Scientist: Which surface does this binder cover? The target is a NIPSNAP domain-containing protein from a Deltaproteobacteria bacterium, and the binder is a 70-residue minibinder.

Target: MIFIAFASFPQAHLKEAATAFLSLKTLPPSIQRRGPYFKIEEGSEIEIITFYEFSADYNDKAKKFLESRYKSFADVPNFSVRIEPRMDMQEALLKLQIKQQ

Starting binder: SWAEILREKIKKILRKIIDKIFDDDDDDDDDDEEKRKLKIILVLLIFVIFEIVDDILIALEALEEEEEEQ

A model of the two together, with the target as the first chain:
Amino acid sequence: MIFIAFASFPQAHLKEAATAFLSLKTLPPSIQRRGPYFKIEEGSEIEIITFYEFSADYNDKAKKFLESRYKSFADVPNFSVRIEPRMDMQEALLKLQIKQQ
Amino acid sequence: SWAEILREKIKKILRKIIDKIFDDDDDDDDDDEEKRKLKIILVLLIFVIFEIVDDILIALEALEEEEEEQ
Repeated sequence: MIFIAFASFPQAHLKEAATAFLSLKTLPPSIQRRGPYFKIEEGSEIEIITFYEFSADYNDKAKKFLESRYKSFADVPNFSVRIEPRMDMQEALLKLQIKQQ
Repeated sequence: SWAEILREKIKKILRKIIDKIFDDDDDDDDDDEEKRKLKIILVLLIFVIFEIVDDILIALEALEEEEEEQ
């Protein structure tokens, strides 16, 4: 299982976002990060997608840790984040009762 | 741990760079789109650099633990 974090903040608050980013808690070794990946368009908020991979038995701890980690951005005006779970292929096949070949 | 101490020192350096980026041209930047784009680029580079440093420090700490157990 993975979590995908969809974050955004206004370009006008770029300094505050940069400062908050440096205050992020270090990820534990059990969580592997891919990204961040950015979408930057004139007149739009800066959008960031980050992937967090971990073993399935770490799911509840991983979510609580990531929620705590993103609280570093609480003082960034109009910052938003949602953390969504995604199944890997093996998990999806098991959910559909289809063995991975 | 030494990695945490080094990470905090790197954070301090990057924090000073951020402050410098935003303190030099407050009034002029409102009228110059190219300067605004440069600030975004510089901040994104800082994000990437810090994530790479964090990944390297975690990897080096893990290798050191393996060597100590031998």

Colleague: Two binder helices cover a largely hydrophobic patch: target Leu14, Ala18, Phe21 and Leu22 on a helix, Phe38 on a strand and Ile40 in a loop. Target Thr26 and Arg33 offer polar contacts alongside. All structures and outcomes here are computed, not measured.

Scientist: The first mutant has E33K and V43A, in the binder's second helix. Glu33 sits near the like-charged target Glu42, and Val43 packs against target Leu14 and Ala18. Is predicted binding worse or better?

Colleague: Worse, most likely. No reliable bound arrangement emerges. Lost packing from the smaller alanine may outweigh any relief of repulsion, but the changes aren't separated.

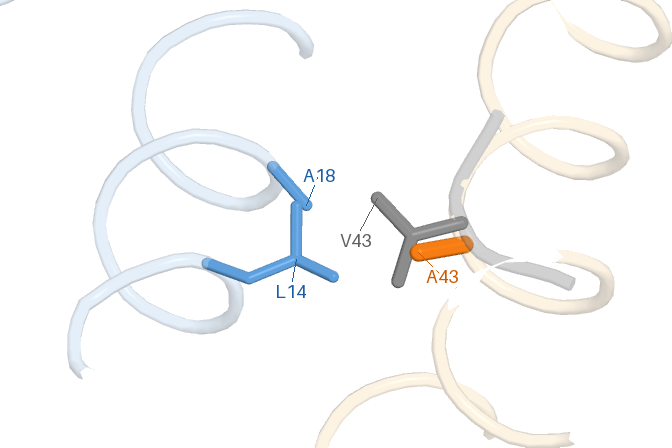
V43A near target Leu14 and Ala18, with the old side chain gray, the new one orange and target residues blue. Only one of the repeated predictions is pictured each time, with dashes for its possible hydrogen bonds; the text goes by what most predictions agree on, which may be fewer bonds.

Scientist: Binder Leu42, in the second helix, has no lasting target contact. Would L42G help or hurt?

Colleague: Neither, really, in the prediction. Glycine makes no steady contact either, so this side chain seems dispensable.

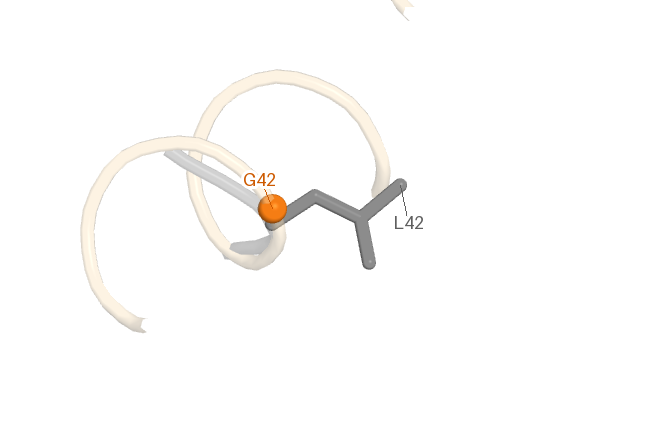
L42G, with no target residue close enough to draw.

Scientist: Binder Ile40 rests on target Leu14 and Ile40, and binder Phe47 on target Ala18, Phe21 and Phe38. True or false: I40T with F47S is predicted to bind less tightly than the running best.

Colleague: True, and the binder can't be placed with confidence. Two smaller, polar side chains probably cover the hydrophobic patch poorly.

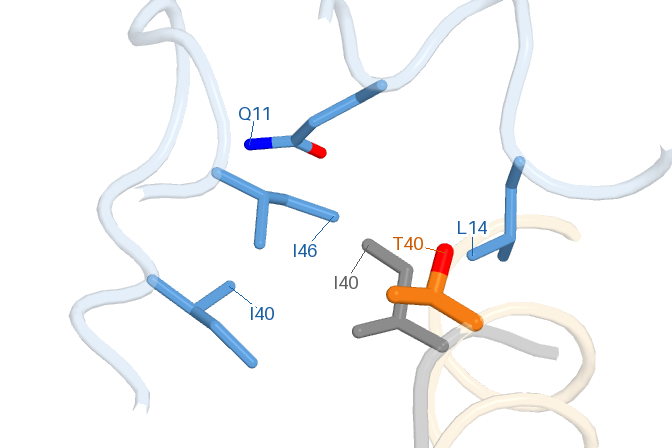
I40T with target Gln11, Leu14, Ile40 and Ile46.

Scientist: Now K11R with F47M. Lys11, in the binder's first helix, touches target Leu22 and hydrogen-bonds to its backbone, while Phe47 has those same three partners. Does modelled binding get worse or better?

Colleague: Better, most likely, and this becomes the running best. Arg11 keeps both interactions, and Met47 contacts target Phe21 and Phe38 but not Ala18. Flexible methionine may fit the aromatic rings more comfortably, though either change could be responsible.

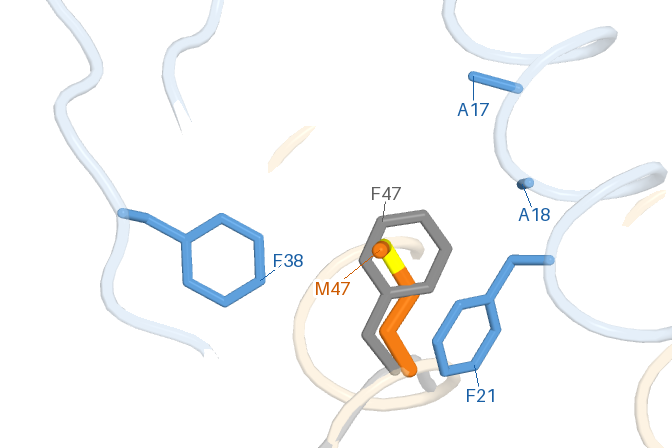
F47M with target Ala17, Ala18, Phe21 and Phe38.

Scientist: In the second helix, binder Lys39 only grazes target Leu14, and binder Asp54 grazes target Thr26. Would K39Y with D54M help or hurt?

Colleague: Hurt, by the prediction. Both replacements still only brush those partners, so the contacts don't explain the loss.

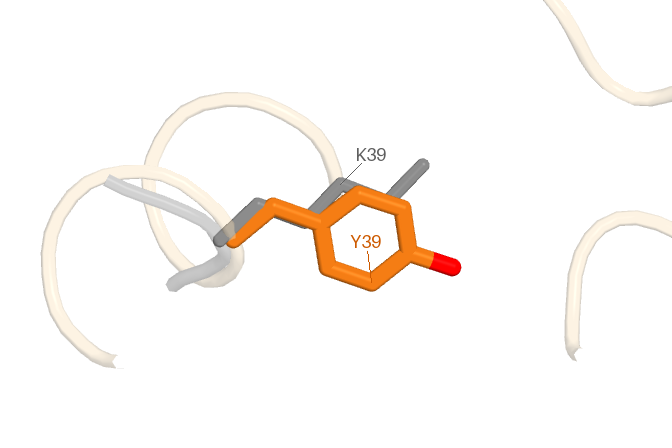
K39Y, with no target residue within drawing range.

Scientist: Binder Arg36, also in the second helix, only skims target Gln11 in the running best. True or false: R36Q is expected to bind less tightly.

Colleague: False; predicted binding is roughly equal. Glutamine skims the same residue, suggesting the positive charge matters little.

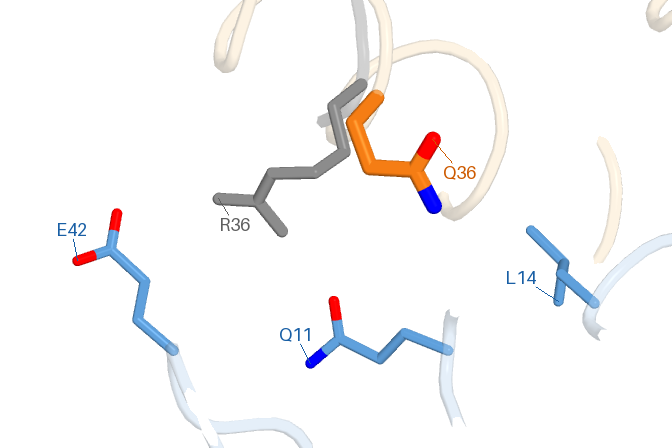
R36Q with target Gln11, Leu14 and Glu42.

Scientist: Take L14P with E33N. Binder Leu14, in the first helix, lies against target Leu22, and binder Glu33 is near target Glu42. Is computed binding worse or better?

Colleague: Far worse, with no dependable docking position. Proline lacks the backbone hydrogen a helix needs and may distort this one, although Asn33 could contribute.

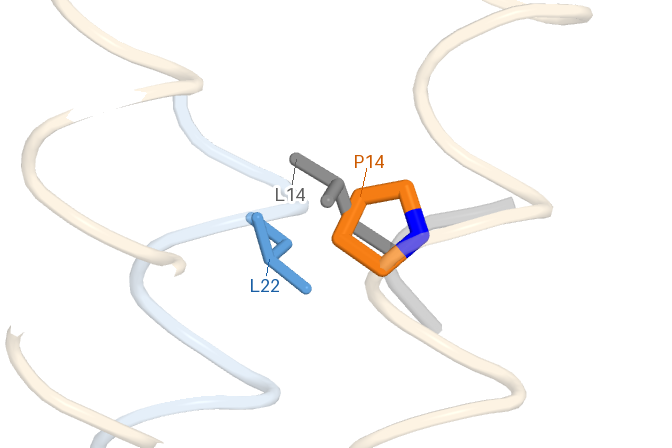
L14P beside target Leu22.

Scientist: Binder Leu44 packs against target Phe38 and Ile40, and binder Asp55 forms a salt bridge with target Arg33. Would L44Q with D55Y help or hurt?

Colleague: The prediction is that they hurt. Gln44 hardly reaches either partner, Tyr55 holds no steady contact, and binder Arg11 loses its hydrogen bond to the target Leu22 backbone. Giving up hydrophobic packing or the charge pair could each be costly.

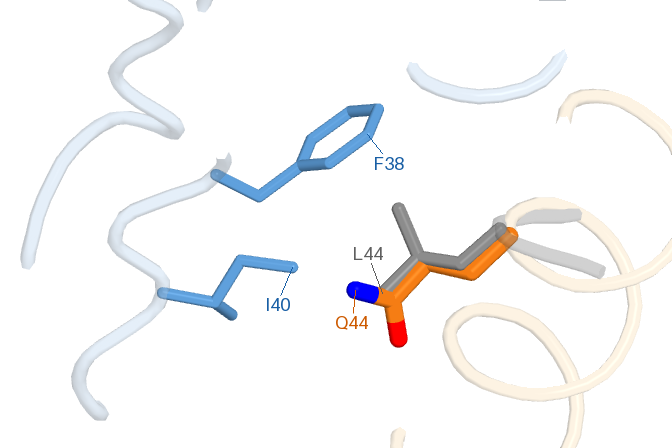
L44Q with target Phe38 and Ile40.

Scientist: Back to binder Arg36 and its faint contact with target Gln11. True or false: R36V weakens predicted binding.

Colleague: False; it comes out about level. Valine's contact is just as faint. With charged, polar and hydrophobic residues performing alike, the position looks tolerant.

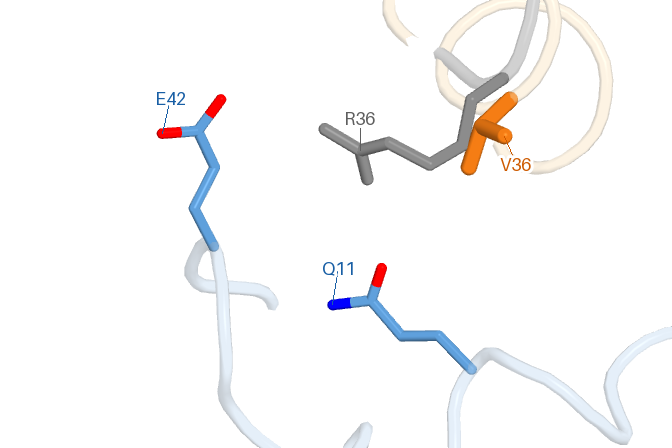
R36V with target Gln11 and Glu42.

Scientist: Binder Glu51, in the second helix, touches target Phe21, Arg33 and Pro36, and salt-bridges to that arginine. Is E51N predicted to bind worse or better?

Colleague: Better, most likely, so it joins the running best. Asn51 still touches target Phe21 and Arg33, without the salt bridge or the Pro36 contact. Perhaps a shorter, neutral side chain is easier to bury beside an aromatic ring. A salt bridge doesn't always repay the cost of removing water from its charges.

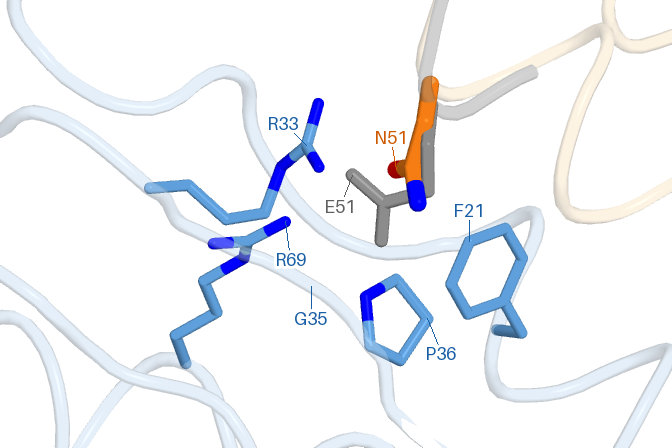
E51N with target Phe21, Arg33, Gly35, Pro36 and Arg69.

Scientist: Binder Phe22, in the first helix, leans on target Leu14 and Lys15, and binder Met47 on target Phe21 and Phe38. Would F22E with M47V help or hurt?

Colleague: Hurt badly, the model says. Glu22 retains only target Lys15, while Val47 touches target Ala18 and Phe21 but misses Phe38. Binder Ile40 and Leu44 also lose target Ile40, and binder Val43 loses target Ala18. Adding charge and removing bulk seems to loosen the whole hydrophobic core.

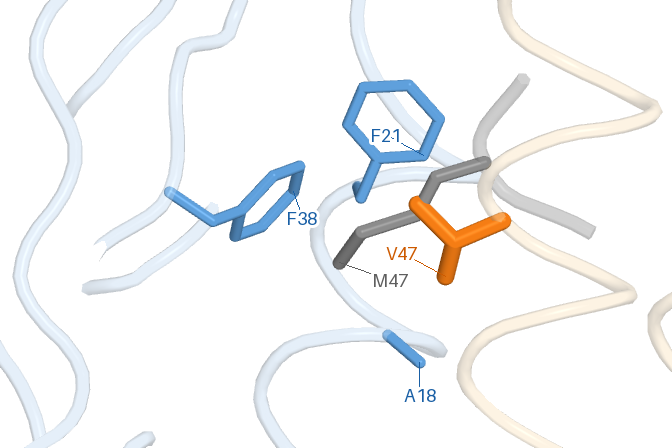
M47V with target Ala18, Phe21 and Phe38.

Scientist: Consider L44F with D54E. Binder Leu44 sits on target Phe38 and Ile40, and binder Asp54 brushes target Thr26. True or false: this mutant is modelled to bind less tightly.

Colleague: True, much less tightly. Phe44 adds target Leu14 to its partners, and Glu54 grazes target Thr26, Leu27 and Arg33. However, binder Phe22 loses target Leu14, binder Arg36 loses a hydrogen bond to target Gln11, and binder Glu33 moves away from target Glu42. The larger ring may displace its neighbours, though Glu54 could share the blame.

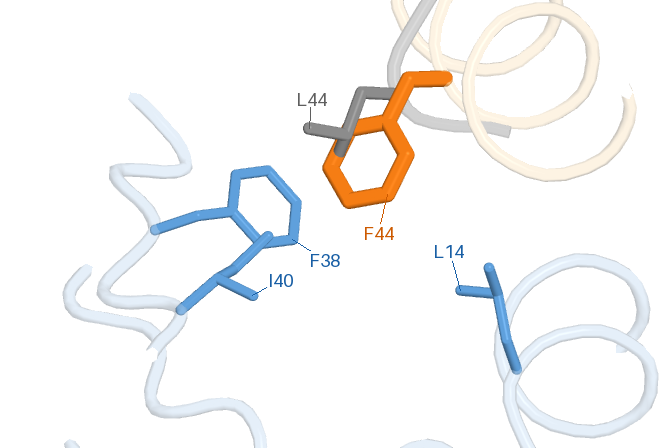
L44F with target Leu14, Phe38 and Ile40.

Scientist: What about L14A alone, where the binder's leucine meets target Leu22? Worse or better predicted binding?

Colleague: Worse, most likely. Alanine still touches target Leu22, but binder Val43 loses target Ala18, and the bond between binder Arg36 and target Gln11 goes. Leucine's size may help seat the binder's helices.

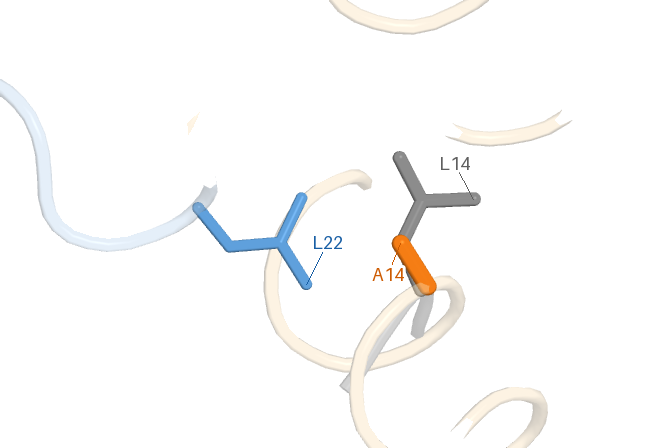
L14A beside target Leu22.

Scientist: Binder Ile46, in the second helix, scarcely reaches target Leu22. Would I46M help or hurt?

Colleague: It is expected to hurt. Methionine packs against both target Ala18 and Leu22, so the contacts offer no explanation. More contact needn't mean a better fit.

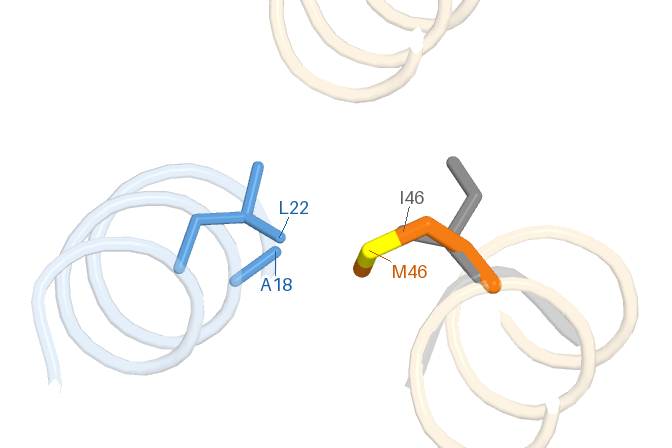
I46M with target Ala18 and Leu22.

Scientist: Binder Arg11 and Leu14 both rest on target Leu22. True or false: R11M with L14W lowers predicted affinity.

Colleague: True, and by a lot. Both replacements still touch target Leu22, leaving the cause unclear. Tryptophan may be too bulky, and methionine's side chain can't donate a hydrogen bond to the target backbone.

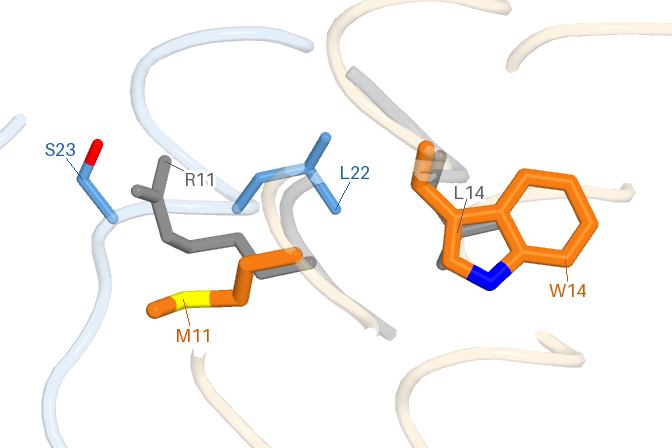
R11M and L14W with target Leu22 and Ser23.

Scientist: Binder Ile18, in the first helix, contacts target Ala18 and Leu22, and binder Leu44 contacts target Phe38 and Ile40. With I18V and L44I, is computed binding worse or better?

Colleague: Better, most likely, and both are kept. Val18 retains only target Ala18 and Ile44 only target Phe38, but binder Ile46 now packs against target Leu22. These modest changes of shape may let the helices settle differently; neither can be credited alone.

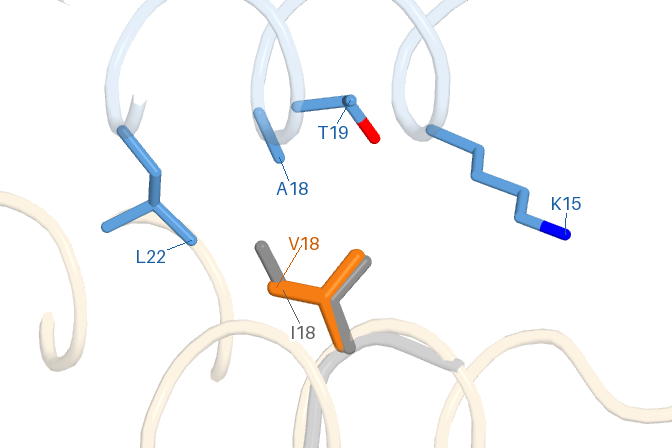
I18V with target Lys15, Ala18, Thr19 and Leu22.

Scientist: Which design is best overall?

Colleague: That last mutant, carrying K11R, I18V, L44I, F47M and E51N. It is predicted to bind far better than the start, with a confidently modelled interface.

Its sequence is: SWAEILREKIRKILRKIVDKIFDDDDDDDDDDEEKRKLKIILVILIMVIFNIVDDILIALEALEEEEEEQ

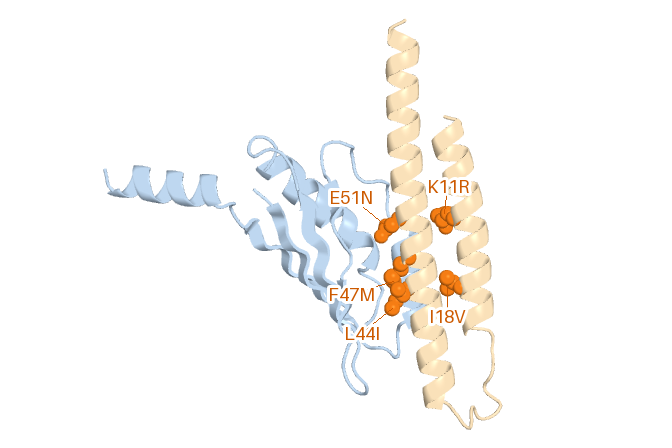
The final complex, with the target pale blue, the binder pale orange and side chains that differ from the start as orange spheres.

Scientist: So what does this target want from a binder?

Colleague: The predictions favor hydrophobic side chains of well-matched size. Binder Leu14, Val18, Phe22, Val43, Ile46 and Phe50 cover the target helix, while binder Ile40, Ile44 and Met47 extend the packing to target Ile40 and Phe38. Binder Arg11 lies against target Leu22.

At the rim, the favored design has binder Arg7 and Asp54 hydrogen-bonding to target Thr26, and neutral Asn51 and acidic Asp55 meeting target Arg33. Binder positions 36 and 42 look forgiving.

The predictions discourage alanine at binder position 14 and methionine at 46. Judging only from paired changes, they also argue against proline or tryptophan at 14, phenylalanine at 44, shrinking 43 or Met47, and polar or charged residues at 22, 40, 44 and 47.